Mutations in a minibinder against arsenite methyltransferase

Target, arsenite methyltransferase from the Patescibacteria group: MAFIDPQKNIEQFGLEKGMMIADLGVGSGFYTISASKKVGEEGRVYAIDVQKNLLEKLQKQAETERIFNIEYIWGDVEKLGGTRLADSSVDAIILSNILFQIENKEALASETKRILRPNGRVLVVDWSDSFNNIGPAKEMVFNEQQAEDFFINKEFVIVKKIEAGENHYGIIFRKK

Starting binder, 75 residues: SDPALVPELERLIAAHRRNASGPDAFIALTIASAFELLEAARTRDVKQRILDRMDDALPPADDSVVTAFRFRFLR

Modelled complex:
């Protein structure tokens, strides 16, 4: 059963050639790869993860696919400055399957706001429910309403909702 | 033994590729096999190797499952 399609979700995000993108918590790297192809060689994707081995694996995969516009950053998005990116340095941010696992969502929101340019956009994709132990534990799920309330409280506005896949929600926010 | 769980996953994936009645069945069986082996694994290294192999075997559409398993078993 296919729960999400990172390429399809990235297509709905509306990325343009030449954009600077940050992927916060890259995991297996599919969003990073799809975004890097969309923005092209004049754009850039900053791939941030606390797990250095995941970044190394992604780098090898990207090299195999001849993708050279990714910068790999070993950083902690739960700390202010943890992405190591400058203020207002990116046009868009990807938060895929990260909210259920973040304990310090306040720090994540602050770091997201800090690096995002004025009117920059954020794609959030996450589990809407636990789904029989395949997804996160029920108590860890950060559902659609929780995500809306959280980002609106942080002075983001909803641009639109996307079809993110079964048992998932997808929301595009814009920094006010 | 703990390290033997990784070759066991390889064997199970190969069997699922041969015997599953389609891509969805293969995915479901592989997820179930990985879950059982992750519950049995004792060391972080073996858990990480099982997760890496699971990730390699599954299509991009199941990335969210692998991400959830990393969180569940590596914390």
């Amino acid at each position: 059963m296919a729960f999400i399609d990172p390429q399809k979700n990235i297509e709905q995000f509306g990325l343009e050639k030449g954009m600077m993108i940050a992927d916060l918590g890259v995991g297996s790297g599919f969003y990073t790869i799809s975004a890097s192809k969309k923005v092209g060689e004049e754009g850039r994707v900053y791939a941030i993860d606390v797990q250095k081995n995941l970044l190394e694996k992604l780098q090898k995969q990207a090299e195999t696919e001849r993708i050279f516009n990714i910068e790999y950053i070993w950083g902690d998005v739960e700390k202010l400055g943890g992405t190591r990116l400058a203020d207002s340095s990116v046009d868009a941010i990807i938060l895929s399957n990260i909210l259920f696992q973040i304990e310090n969502k306040e720090a994540l929101a602050s770091e997201t706001k800090r690096i995002l340019r004025p009117n920059g956009r954020v794609l959030v994709v996450d589990w809407s429910d636990s789904f029989n132990n395949i997804g996160p534990a029920k108590e860890m799920v950060f559902n659609e309403q929780q995500a809306e309330d959280f980002f609106i409280n942080k002075e983001f506005v909803i641009v639109k909702k996307i079809e993110a896949g079964e048992n998932h929600y997808g929301i595009i926010f814009r920094k006010k | 033994s703990d390290p033997a769980l990784v070759p066991e996953l390889e064997r199970l994936i190969a069997a699922h590729r041969r015997n599953a009645s389609g891509p969805d069945a293969f995915i479901a069986l592989t997820i179930a096999s990985a879950f059982e082996l992750l519950e049995a694994a004792r060391t972080r290294d073996v858990k990480q190797r099982i997760l890496d192999r699971m990730d390699d075997a599954l299509p991009p559409a199941d990335d969210s499952v692998v991400t959830a398993f990393r969180f569940r078993f590596l914390r």

The site spanned the target's N-terminus (M1 to I4), a patch around S28 and F30, a helix carrying K57, and a largely nonpolar surface including F100, W127 and the N132 to A137 loop. Binder helix 4 made most of the contacts, while the loop before it paired with the target's N-terminal backbone and aspartates on helix 3 faced target K57. All structures and binding effects described here were computed, and would need to be checked by experiment.

1. F71->D/L74->I came out far behind the starting baseline in the prediction. Binder F71, on helix 4, had rested against target F100, Q101 and M140, while L74, in the tail, only grazed target Q51. The candidate could not be placed reliably on the target. A charge on that mostly nonpolar patch was the likelier problem, though neither mutation was tried alone.

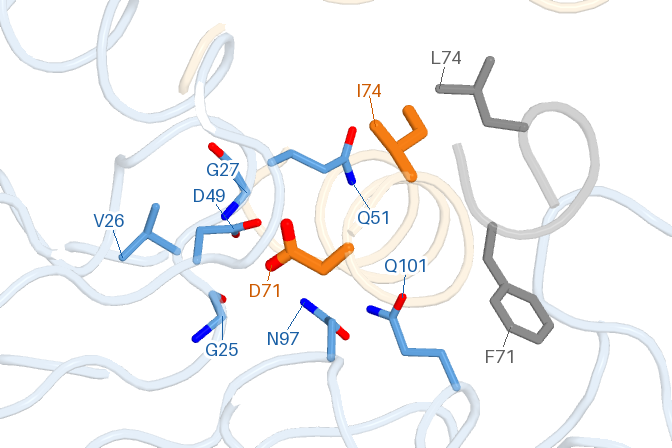
F71->D/L74->I laid onto the baseline pose near target Q51, N97 and Q101, with old side chains gray, new ones orange and target residues blue. Here and below, any dashes link polar atoms that lie close in one sampled model; the discussion ignores those that don't recur across predictions.

2. With S64->D/V65->W, predicted binding was greatly reduced. On helix 4, S64 had nestled among target I4, W127 and H168, hydrogen-bonding to the histidine, and V65 had touched target F3, W127 and I134. No dependable complex emerged, perhaps because this snug region could not take the added charge or bulk.

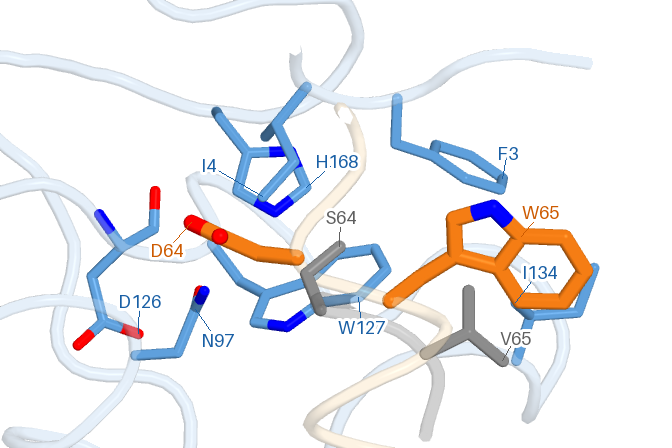
S64->D/V65->W laid onto the baseline pose beside target F3, I4, W127, I134 and H168.

3. D24->E/R72->G was predicted to be very harmful. D24, on helix 2, had hydrogen-bonded to the backbone of target M1, and R72, on helix 4, had just reached target N133. The binding mode became uncertain, which these light contacts hardly explained. Glycine may have destabilized helix 4.

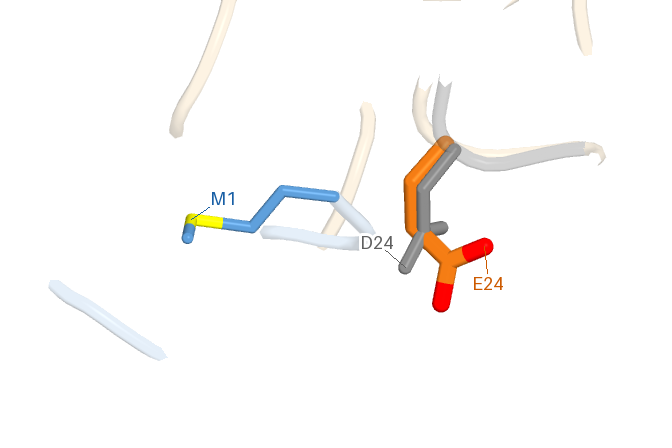
D24->E laid onto the baseline pose next to target M1.

4. Predicted affinity was much lower for D24->E/D63->A/R75->H. D63, at the start of helix 4, had hydrogen-bonded to target S28 and leaned on target F30, whereas the terminal R75 scarcely met target Q101. No reliable pose was found. Alanine cannot make that side-chain bond, but lengthening binder D24 beside target M1 could also have contributed.

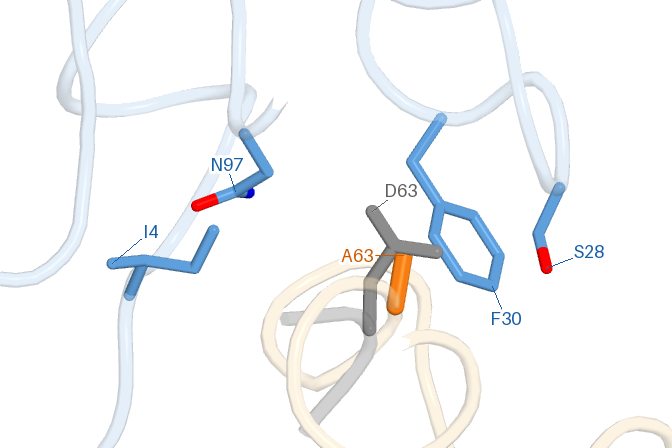
D63->A with target I4, S28, F30 and N97.

5. P60->Y/S64->L fell far behind in the prediction. The loop residue P60 had lain against target F30, and the candidate had no convincing placement. Removing proline may have loosened the loop, while leucine added bulk and lacked the hydroxyl that had bonded to target H168.

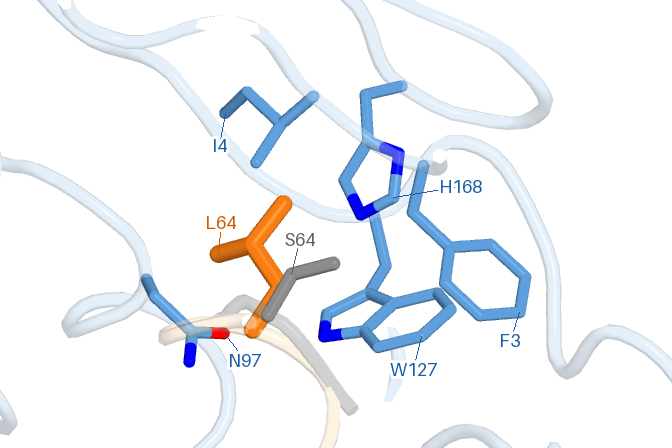
S64->L among target I4, W127 and H168.

6. D52->W/D63->F reduced predicted binding. D52, on helix 3, had hydrogen-bonded through its backbone to target K57, and D63 had engaged target S28 and F30. The new arrangement was uncertain. Large aromatics may have suited these partly polar surroundings less well than the acids did.

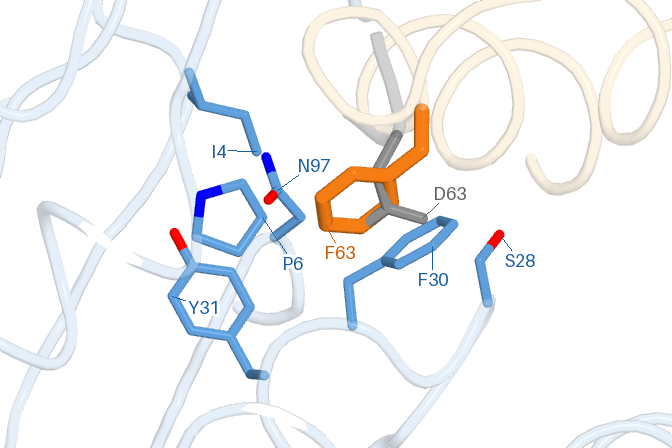
D63->F near target P6, S28, F30 and Y31.

7. D52->N alone was predicted to be strongly harmful, and gave no trustworthy pose. The old backbone bond to target K57 did not explain this, since asparagine could make it too. Losing negative charge near the lysine may have mattered, although candidate 6 also lost that charge and suffered less.

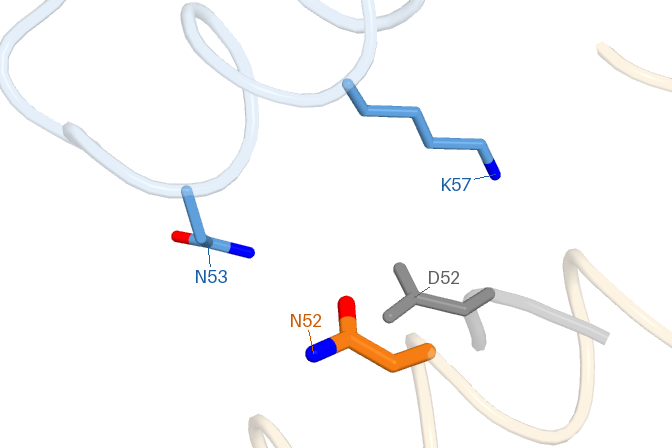
D52->N beside target N53 and K57.

8. For D62->W/F71->Q, predicted affinity was far lower. The loop residue D62 had only brushed target M1, A2 and F3, and the candidate's contacts could not be assigned with confidence. As in candidate 1, a polar group replaced the ring facing target F100 and M140, suggesting a need for nonpolar packing, though the tryptophan could have shared the blame.

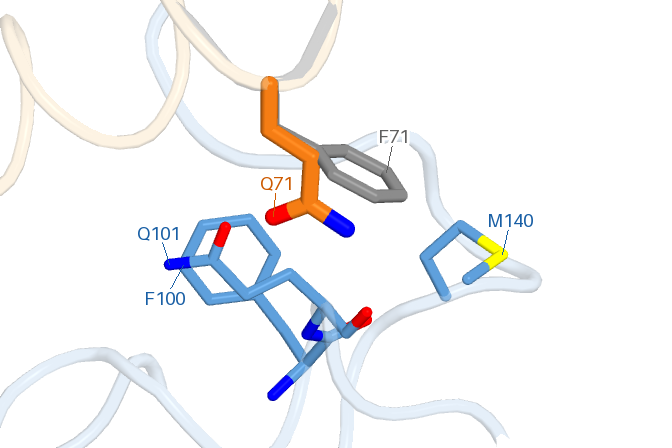
F71->Q laid onto the baseline pose against target F100, Q101 and M140.

9. D52->Y/F69->L came out behind in the prediction, so the starting design remained the baseline. F69, on helix 4, had contacted target I134, and no clear binding mode survived. Leucine may have covered the isoleucine less well, or the lost acid near target K57 may have been responsible.

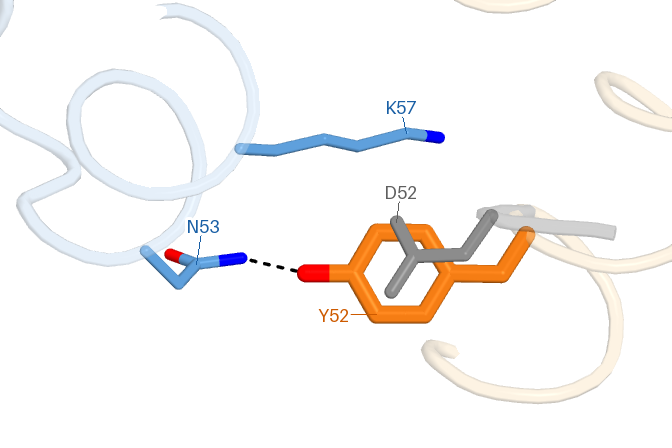
D52->Y beside target N53 and K57.

10. F35->R/A61->S improved predicted binding and became the baseline. On helix 2, F35 had hardly reached target N133, whereas R35 hydrogen-bonded to its backbone. In the loop, S61 kept alanine's packing on target A2 and its backbone pairing with target F3 and I4. Binder R72 also settled against target N133 and bonded to the backbone there and at G135. Better engagement of this target loop plausibly explained the gain, but neither mutation was isolated.

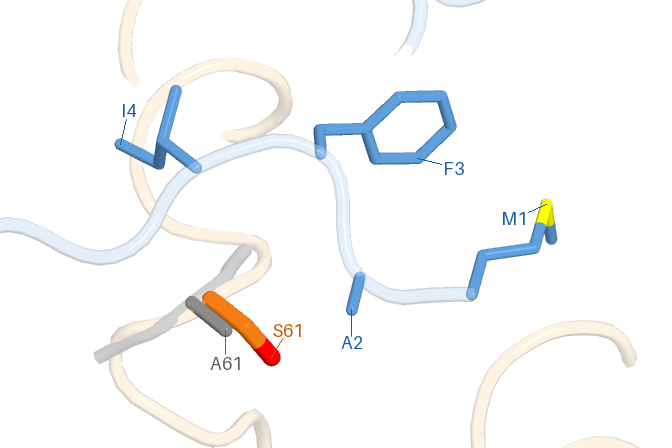
A61->S alongside target M1, A2, F3 and I4.

11. D52->E/S64->L was predicted to be very harmful relative to the new baseline. There, binder D52 only skimmed target K57, while S64 still bonded to target H168. The candidate could not be positioned reliably. Because glutamate kept the charge and candidate 5 had also carried L64, crowding at position 64 seemed the likelier cause.

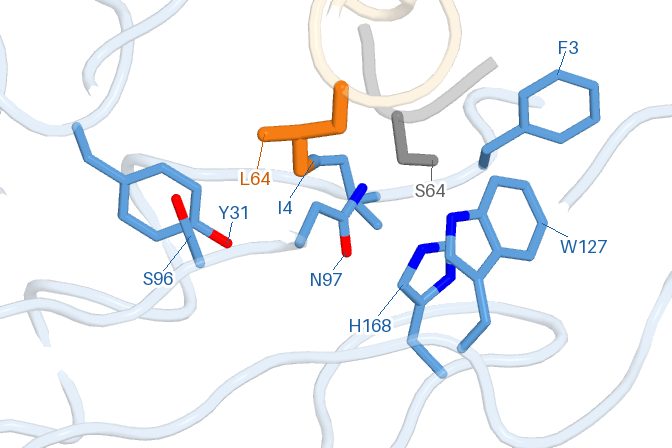
S64->L surrounded by target I4, N97, W127 and H168.

12. Predicted affinity was higher with Q48->Y/D55->E/R72->K, and all three were carried forward. On helix 3, Y48 stayed at the fringe of target Q51 and N53. E55 kept the hydrogen bond to target S28 and the salt bridge to K57, and now packed against both. K72 retained the bonds to the target loop's backbone and exchanged packing on N133 for a further hydrogen bond to it. Binder D52 also gained a salt bridge to target K57. The credit could not be divided among the mutations.

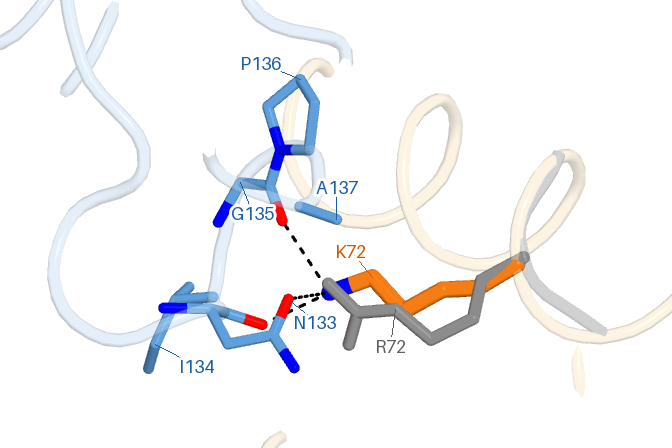
R72->K against the target loop from N133 to A137.

13. D62->T came out ahead in the prediction and joined the baseline. Aspartate had made only glancing contact with the target's N-terminus, but threonine packed against target F3, and binder D24 and I27 closed onto target M1. An uncharged side chain with a methyl group probably suited these nonpolar neighbors better.

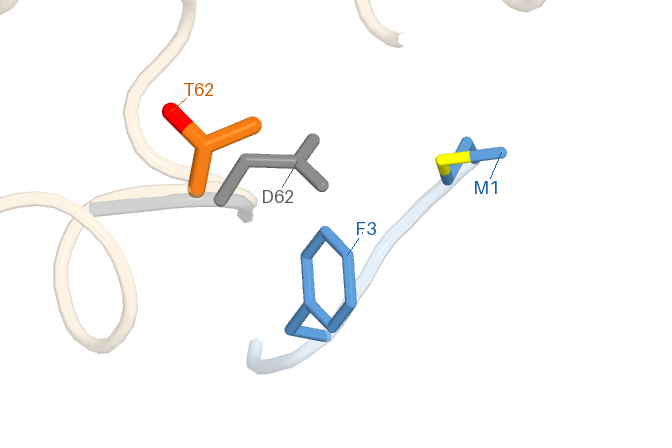
D62->T with target M1 and F3.

14. A68->T left predicted binding essentially unchanged, and the baseline was kept. On helix 4, alanine had touched target G135; threonine also reached target F100 and P136 and hydrogen-bonded to W127. Binder Y48 gained packing on target N53, as did K72 on target P136, but binder T67 lost its contact with target F100. The added contacts brought no clear net benefit.

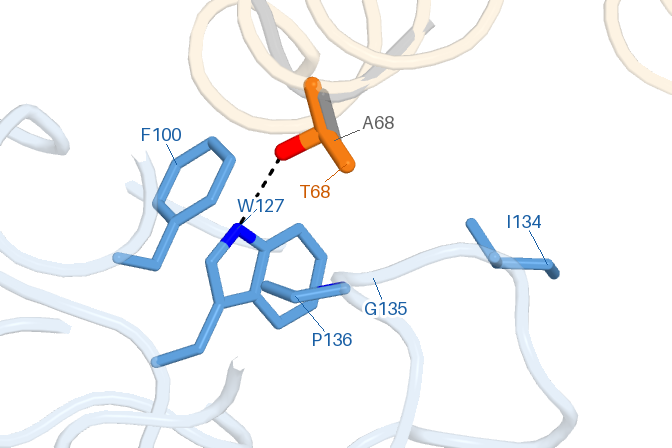
A68->T among target F100, W127, G135 and P136.

15. E55->D/A68->T was predicted to be helpful and became the baseline. T68 made the same contacts as in candidate 14. The restored D55 gave up packing on target S28 but kept its hydrogen bond there and its salt bridge to target K57. Binder K72 again gained target P136 and T67 lost target F100, while D63 lost its bond to target S28. Only position 55 differed from candidate 14, so the shorter acid appeared preferable alongside T68, although the contacts did not show why.

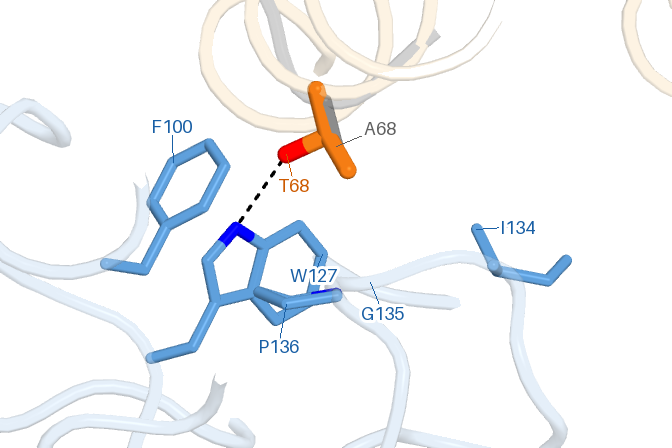
A68->T with target F100, W127, I134, G135 and P136.

Candidate 15 was the best overall, with a confidently modelled interface and predicted binding far better than at the start. It carried F35->R/Q48->Y/A61->S/D62->T/A68->T/R72->K.

Final binder: SDPALVPELERLIAAHRRNASGPDAFIALTIASARELLEAARTRDVKYRILDRMDDALPPSTDSVVTTFRFKFLR

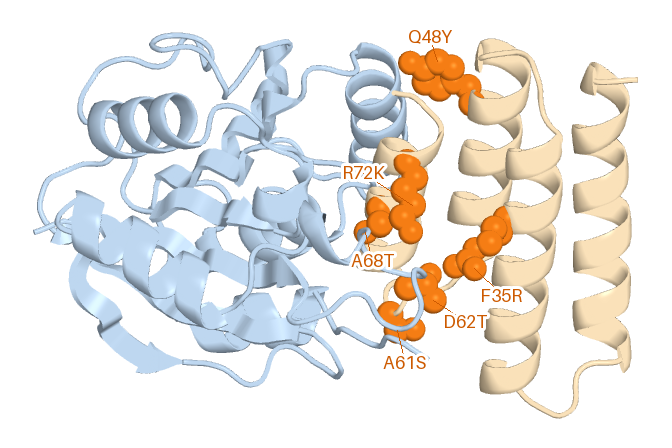
The whole final complex, with the target pale blue, the binder pale orange and side chains that differ from the start as orange spheres.

Against this target, the predictions favored an interface carried by binder helix 4: a small hydroxyl at 64 for target H168, a compact nonpolar residue at 65 for target W127 and I134, and phenylalanines at 69 and 71 for target I134 and the F100 and M140 patch. Around that core, they favored long hydrogen-bond donors at 35 and 72 for the target's N133 loop, backbone pairing at 61, and threonine over aspartate at 62. Aspartates at 52, 55 and 56 complemented target K57, and T68 came out ahead only in combination with D55.

The predictions disfavored removing the acid at binder position 52. They also disfavored bulk or charge at 64, tryptophan at 65, polar residues at 71, glycine at 72 and nonpolar replacements for D63, although each of these was seen only alongside other mutations.